A minibinder against DinB from Terriglobus

The binder covered a patch of the damage-inducible protein DinB from Terriglobus made up of histidine-rich helices, strands bearing hydrophobic side chains, and neighbouring loops with lysines and phenylalanines. The structures and the effects on binding described here came from a structure prediction model, so they were plausible guesses and not measurements.

Target sequence: MTIAEVLLCDFDSEAISTRRVLERVPDDKATWKPHEKSFALNHLAVHVASLPMFGMAILSTDVLDMATHKFPKYEFHTAEKLIEVAAGAGAELRTKLASMSDEELQAEWTLRFGEHVVTTGPKYVLYRTMFLNHLVHHRGQLTVYLRLLDVKVPGIFGPSADEPFGS

Starting binder, 76 residues: SNFDGYILFELVEFLSHRLSAEAFDELMAAVERLMDAEDAEGGDEEEMEEAIEEIKEIAEENPGEANEIILDAANQ

Structure prediction before any mutation:
């Protein structure tokens, strides 16, 4: 299997799970927090939905300078908007990833802030660690927010209290 | 130009392995404070300035290149 084929399998599986979580985000709880030091629901949900744009930046550039580069900002409006953002960015990322060779995916990528190197490494490594694993981590946090808000939590990597074995 | 709390959020997250647990927790709380102030109707400039100053203080009080990067970002 190519590196791209392996990464696509993971991406497709996680994208399905991410949609199932995002569609459950309540529209009327944007500023809610589980603790005063925790991120608001809106900030966490928008971060989860927009992470594929960062994945795309890793795949499509050699260097990203956070001092000069700006990602689009999204206002939290609805679960529908969150899904739209994630699906759109995800589709672009998927198309790019499917076109890449093992040689391209092993090329070095660098994240900078001005003169400072934040991190550097092979694209396929940073795609996994800075984008995909990061998405899964924050998505896990988001499911705890849903539980605390008394929203039904989907079964991700196994059953939940709301989605036991079997549909 | 106007500062974006989202940039500081991403930097703190991507630098997390190079920060002490205390610095990370304090910085993330201050970044959330900044992002809340930015989202307030019309933006709460006083609260934004206070949050930015808190971020700078935390970064200045802690050694290491990661805190220097965060400080530079907070100063724009």
């Amino acid at each position: 299997m190519t590196i791209a084929e392996v990464l696509l399998c993971d991406f497709d599986s996680e994208a399905i799970s991410t949609r199932r979580v995002l569609e459950r985000v309540p529209d009327d709880k944007a500023t809610w927090k589980p603790h005063e030091k925790s991120f608001a629901l809106n900030h966490l949900a928008v971060h989860v939905a927009s992470l594929p744009m960062f994945g795309m930046a890793i795949l499509s550039t050699d260097v990203l300078d956070m001092a000069t580069h700006k990602f689009p900002k999204y206002e939290f409006h609805t679960a529908e908007k969150l899904i739209e953002v994630a699906a759109g960015a995800g589709a672009e990322l998927r198309t790019k990833l499917a076109s890449m060779s093992d040689e391209e995916l092993q090329a070095e990528w660098t994240l900078r802030f001005g003169e400072h190197v934040v991190t550097t490494g092979p694209k396929y490594v940073l795609y996994r660690t800075m984008f995909l694993n990061h998405l899964v981590h924050h998505r896990g946090q988001l499911t705890v927010y849903l539980r605390l808000l008394d929203v039904k939590v989907p079964g991700i990597f196994g059953p939940s209290a709301d989605e036991p074995f079997g549909s | 130009s106007n500062f974006d709390g989202y940039i500081l959020f991403e930097l703190v997250e991507f630098l997390s392995h190079r920060l002490s647990a205390e610095a990370f927790d304090e910085l993330m709380a201050a970044v959330e404070r900044l992002m809340d102030a930015e989202d307030a109707e019309g933006g709460d400039e006083e609260e934004m300035e206070e949050a930015i100053e808190e971020i700078k203080e935390i970064a200045e009080e802690n050694p290491g290149e990661a805190n220097e990067i965060i400080l530079d970002a907070a100063n724009q």

Each trial made changes to the reference, meaning the best binder up to that point, and was compared with it. The starting binder was the first reference.

Trial 1 combined D4M and F9L. Binder Asp4, in a loop, had no steady contact, while Phe9 in helix 1 lay against target Phe39 and His47. The score was about level, and the reference stayed. Met4 found no partner and Leu9 kept both, suggesting that position 9 did not need a ring.

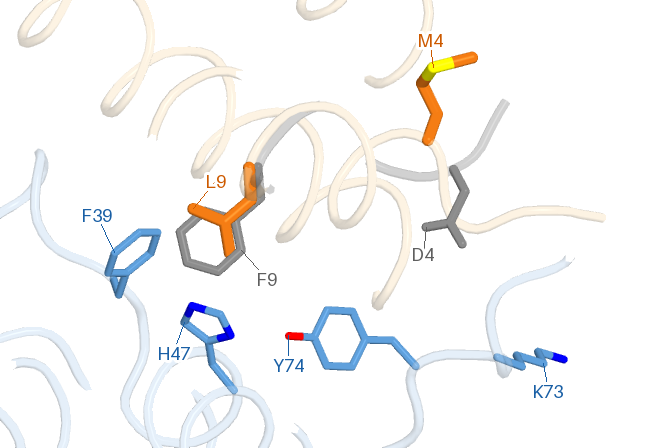
F9L and D4M near target Phe39, His47, Lys73 and Tyr74, with old side chains gray, new ones orange and target residues blue. Only one of the repeated predictions is pictured each time, with dashes for its possible hydrogen bonds; the text follows the consensus of the predictions, so the two can differ.

Trial 2 made F9Y, E65R and D72S. Besides the Phe9 contacts, this involved helix 4, where Glu65 grazed target His116 and Asp72 hydrogen-bonded to it. The variant underperformed in silico. Tyr9 added hydrogen bonds to target His47 and His138, but Arg65 had no steady contact and Ser72 only rested on target Phe113. Losing the bond to His116 may have outweighed the gains.

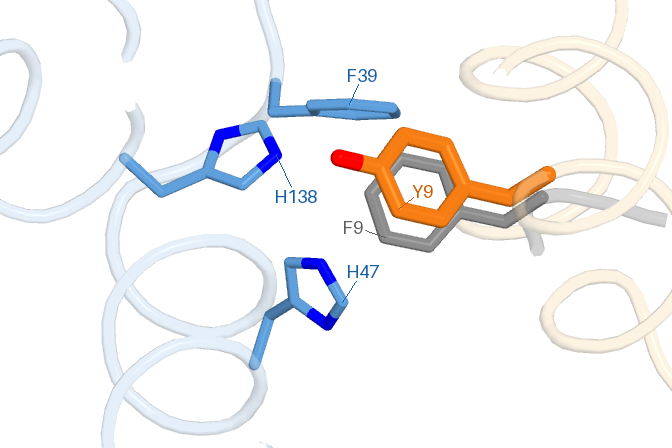
F9Y with target Phe39, His47 and His138.

Trial 3 introduced E13P and R18N. Glu13 in helix 1 hydrogen-bonded to target His134 and His138, and Arg18, in the following loop, to the backbone of target Val118. Predicted affinity was far lower. Neither new residue held a contact, so both polar anchors were gone, and proline probably strained the helix as well.

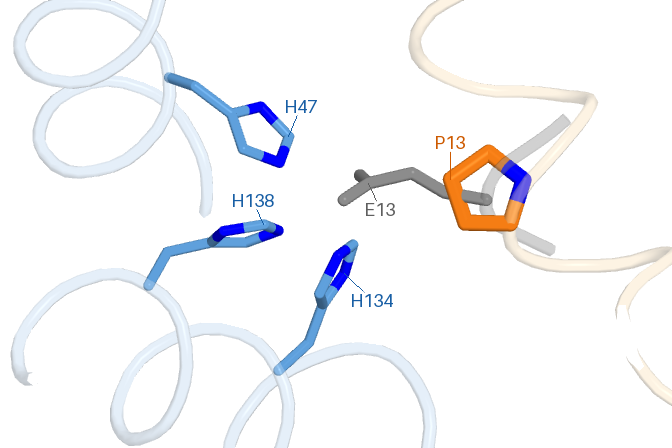
E13P with target His47, His134 and His138.

Trial 4 paired I7F with L11V in helix 1. Ile7 brushed target Met66 and His69, and Leu11 sat against target Met66 and Phe113. The modelled interface deteriorated. Phe7 reached target Met66, Lys70 and Phe113, and Val11 kept leucine's partners, so the contacts offered no clear explanation.

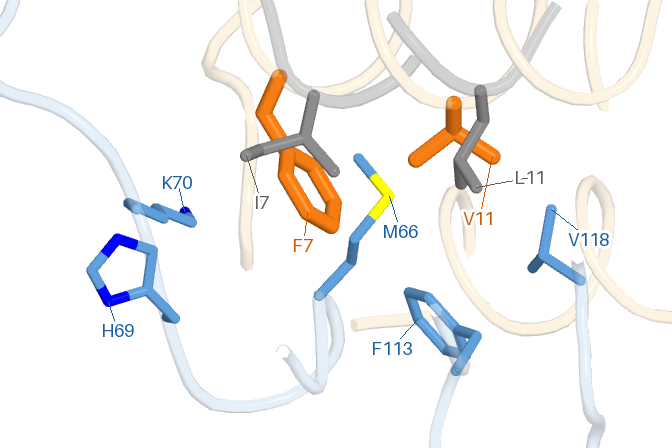
I7F and L11V with target Met66, His69, Lys70, Phe113 and Val118.

Trial 5 made Y6S, L11Y and E32S. Tyr6 lightly touched target His47 and Ser50, and Leu11 met target Met66 and Phe113. Glu32 in helix 2 lay along target Lys33, Ser38 and Phe39, forming a salt bridge with Lys33 and hydrogen bonds to His43 and the Ala40 backbone. This variant was far inferior by the score. The binder shifted, Ser6 lost contact, and Tyr11 extended to target Val118. Ser32 hydrogen-bonded to target Lys33 and the Ser38 backbone, but could not replace the carboxylate's network, a likely part of the cost.

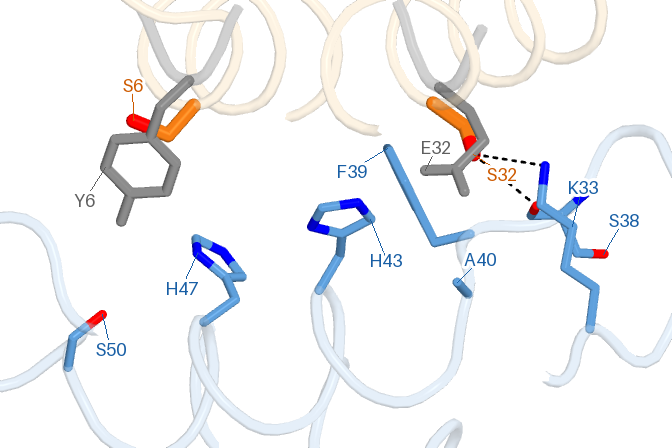
E32S and Y6S with target Lys33, Ser38, Phe39, Ala40, His43, His47 and Ser50.

Trial 6 brought L11F and D39M, replacing the leucine against target Met66 and Phe113 and a helix 2 aspartate hydrogen-bonded to target His43. Predicted affinity fell sharply. Met39 lost that bond, while Phe11 added target Val118. As with Tyr11, binder Phe14 came off target Met66, so a ring at position 11 may have crowded the site, though that contact also vanished in other variants.

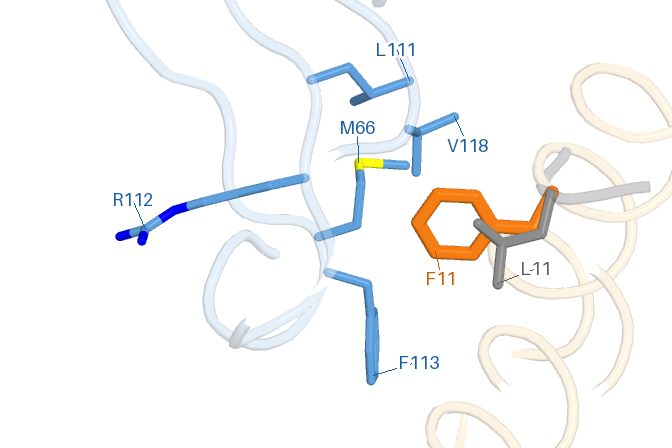
L11F with target Met66, Leu111, Arg112, Phe113 and Val118.

Trial 7 tested M28L, D36Q and D72H. In helix 2, Met28 rested on target Phe39 and Asp36 formed a salt bridge with target Lys33; Asp72 bonded to target His116. The result was inferior by the score. Leu28 kept its partner, but Gln36 only skimmed Lys33, and His72 lay against target Phe113 and His116 without a hydrogen bond. Giving up the acids probably hurt.

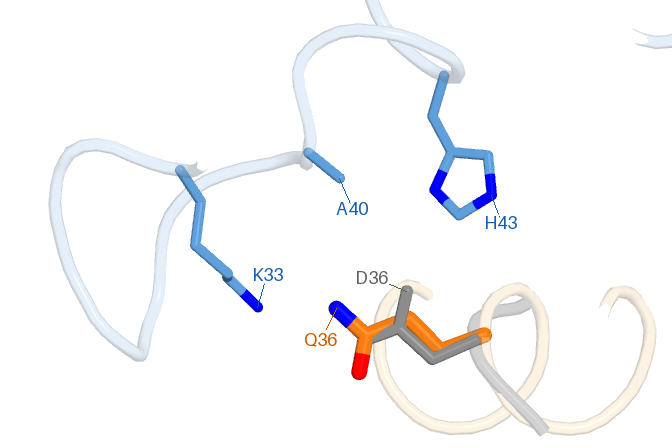
D36Q with target Lys33, Ala40 and His43.

Trial 8 made F14I and A73V. Phe14 in helix 1 nestled among target Phe54, Met66, Leu111, Met130 and His134, and Ala73 in helix 4 touched target Phe113. The design underperformed in silico. Ile14 no longer reached Met66 or His134. Val73 stayed on Phe113 while binder Ile69 lost it, so either change could have disturbed the packing.

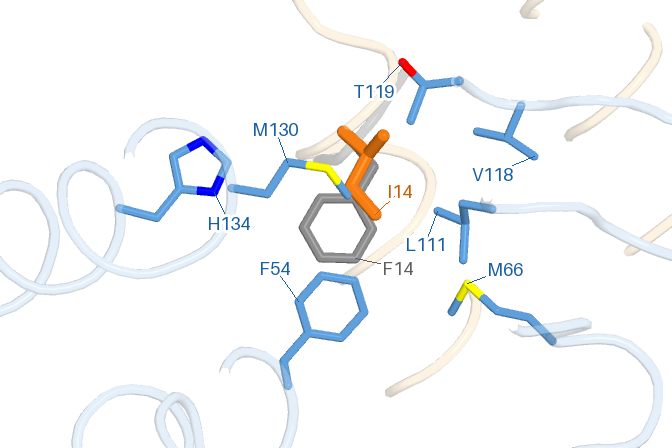
F14I with target Phe54, Met66, Leu111, Val118, Thr119, Met130 and His134.

Trial 9 put M28L, V31W and M35L into helix 2. Met28 leaned on target Phe39, Val31 just reached it, and Met35 lay against target His43. The modelled interface deteriorated severely. The binder could not be placed with confidence, leaving no contacts to interpret, although tryptophan may have been too bulky for this face.

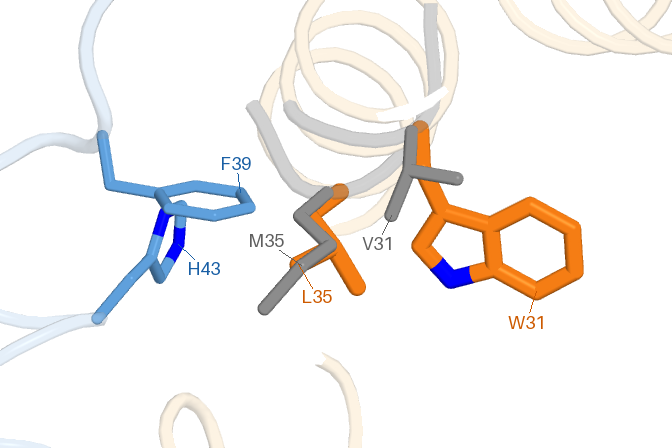
M35L and V31W laid onto the earlier design's pose, with target Phe39 and His43.

Trial 10 combined F9Q, F14L and E65K. Phe9 touched target Phe39 and His47, Phe14 occupied the hydrophobic pocket around target Phe54, and Glu65 grazed target His116. Predicted affinity was lower. Gln9 and Lys65 kept the same neighbours, but Leu14 lost target Leu111 and His134. Altered pocket packing, polarity at position 9 or the charge reversal could each have contributed.

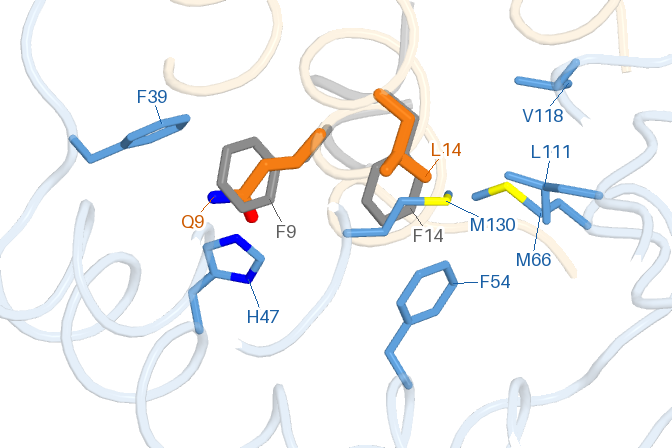
F14L and F9Q with target Phe39, His47, Phe54, Met66, Leu111, Val118 and Met130.

Trial 11 made E13H and V31I, replacing the glutamate bonded to target His134 and His138 and the valine at the edge of target Phe39. The variant underperformed badly in silico. Ile31 made no steady contact, and binder His13 touched both histidines without hydrogen-bonding. Together with E13P, this suggested that the site favored a carboxylate.

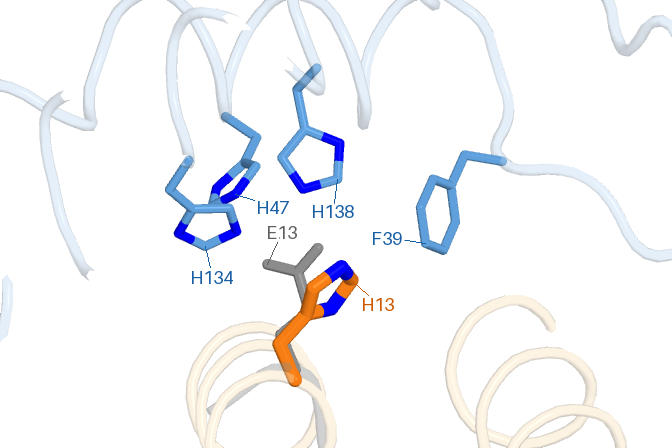
E13H with target Phe39, His47, His134 and His138.

Trial 12 introduced E10R and I69V. Glu10 in helix 1 scarcely met target Met66, and Ile69 in helix 4 lay on target Phe113 and His116. Predicted affinity was essentially unchanged, and neither change was kept. Val69 retained its partners. Arg10 hydrogen-bonded to target His47 and the Met130 backbone, but binder Glu13 lost its bond to target His134, perhaps cancelling the gain.

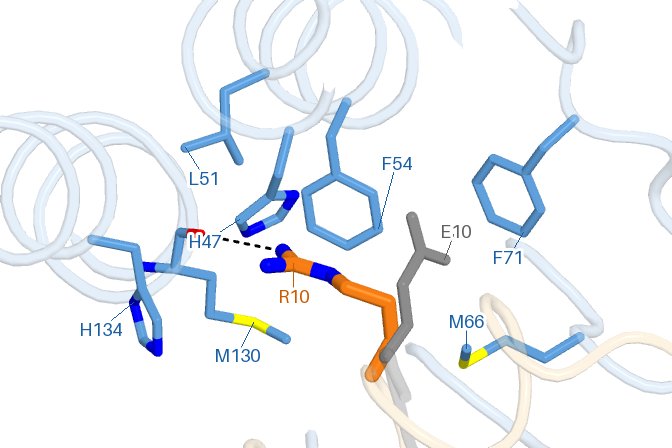
E10R with target His47, Leu51, Phe54, Met66, Phe71, Met130 and His134.

Trial 13 made E10M, A59S and D72E. Glu10 had only its faint contact with target Met66, Ala59 in helix 3 had none, and Asp72 bonded to target His116. The modelled interface improved, and this design became the reference. Met10 settled against target Phe54 and Phe71, Ser59 made no contact, and Glu72 kept the His116 bond while reaching target Phe113. Binder Glu13 lost its bond to target His134. The added nonpolar packing was a plausible cause of the gain, but no change was tested alone.

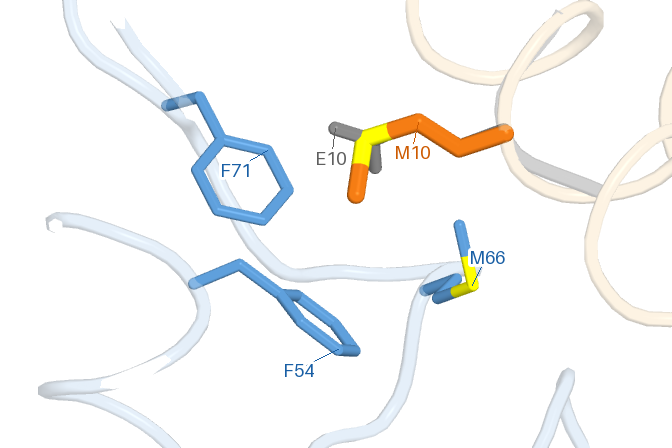
E10M with target Phe54, Met66 and Phe71.

Trial 14 tested F9M, F14A and E32D. Phe9 lay on target Phe39 and His47, Phe14 on target Phe54, Leu111, Met130 and His134, and Glu32 held its network around target Lys33. The variant performed about equally in silico and was not adopted. Met9 kept its partners, Asp32 preserved the salt bridge and hydrogen bonds, and Ala14 hardly reached the pocket. New bonds from binder Glu13 to target His134 and binder Asp39 to target Asn42 may have compensated, as may Met10. The ring at position 14 thus seemed dispensable in this setting.

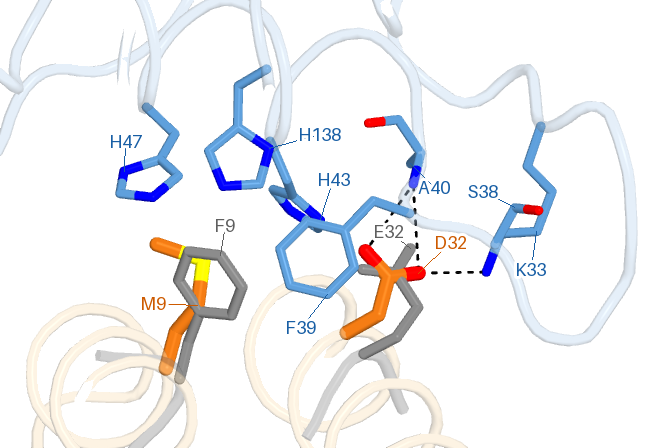
E32D and F9M with target Lys33, Ser38, Phe39, Ala40, His43, His47 and His138.

Trial 15 paired D36N with E65V, replacing the acid bridged to target Lys33 and the one beside target His116. It was much inferior by the score. No reliable binding arrangement emerged. Asparagine, like glutamine earlier, could not form the salt bridge, though valine's poor fit to helices may also have mattered.

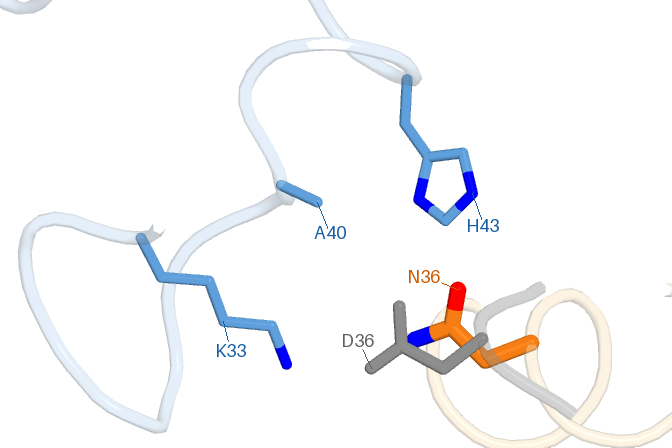
D36N laid onto the earlier design's pose, with target Lys33, Ala40 and His43.

Trial 16 made E13D and Q76E. In this reference, Glu13 hydrogen-bonded to target His47 and His138 and lay against His134 and His138, while the terminal Gln76 bonded to the backbone of target Ala67. Predicted affinity dropped. Asp13 kept the hydrogen bonds but lost the packing, and Glu76 lost its bond. Glutamate's extra length probably counted at position 13, though Q76E could also have been responsible.

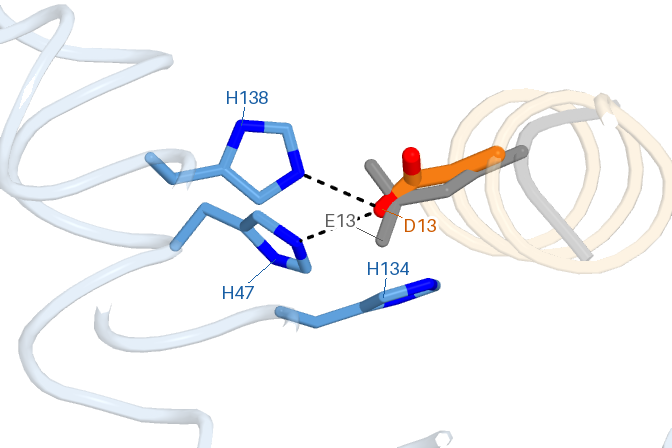
E13D with target His47, His134 and His138.

Trial 17 combined I7S and F9M. Ile7 rested on target Met66, and Phe9 on target Phe39 and His47. The variant outperformed the reference in silico and replaced it. Met9 kept the same partners, while Ser7 only brushed target Met66 and Phe71. Binder Phe3 now met target Phe113, which binder Leu11 left, and binder Asp4 formed a salt bridge with target Lys73. Smaller side chains may have let the N-terminus settle closer, although neither change was isolated.

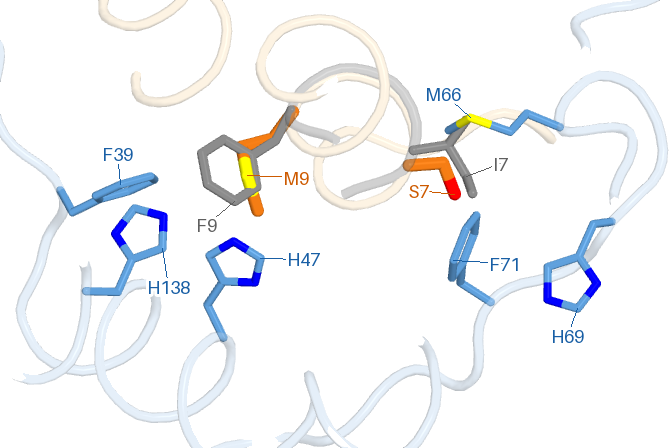
F9M and I7S with target Phe39, His47, Met66, His69, Phe71 and His138.

That design was the best overall, carrying I7S, F9M, E10M, A59S and D72E. It was far superior to the start by the score, and its interface was predicted with confidence.

Final binder: SNFDGYSLMMLVEFLSHRLSAEAFDELMAAVERLMDAEDAEGGDEEEMEEAIEEIKEISEENPGEANEIILEAANQ

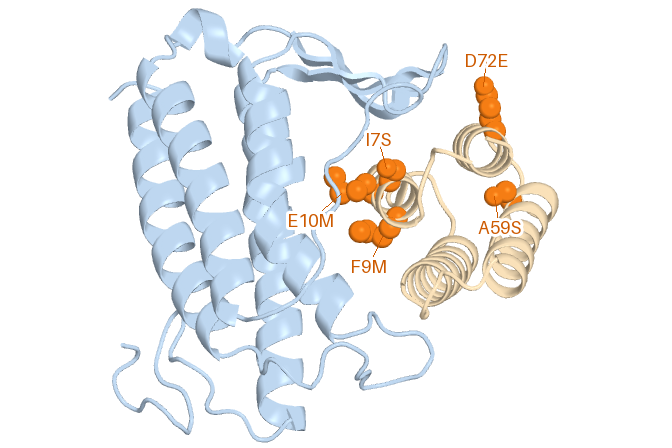
The whole final complex, with the target pale blue, the binder pale orange and the side chains that differ from the start as orange spheres.

The predictions favored a binder that met this target's histidines and lysines with acids. That meant glutamate at binder position 13 for target His47, His134 and His138, either acid at 32 and aspartate at 36 for target Lys33, aspartate at 39 for target His43, and an acid at 72 for target His116. In the final model, binder Asp4 also paired with target Lys73, Glu65 bonded to target His116, and Arg18 held the backbone of target Val117 and Val118.

Between these anchors, the predictions favored mostly flexible nonpolar side chains: methionine at binder positions 9, 28 and 35 around target Phe39, methionine at 10 against target Phe54 and Phe71, and leucine at 11 against target Met66. Binder Ile69 and Ala73 covered target Phe113, and Phe14 filled the pocket, although alanine there was tolerated in one combination. The changes to avoid, bearing in mind that all were tried in groups, were removing the anchoring acids, shortening Glu13, replacing Glu65, and putting aromatic rings at binder positions 7, 11 or 31.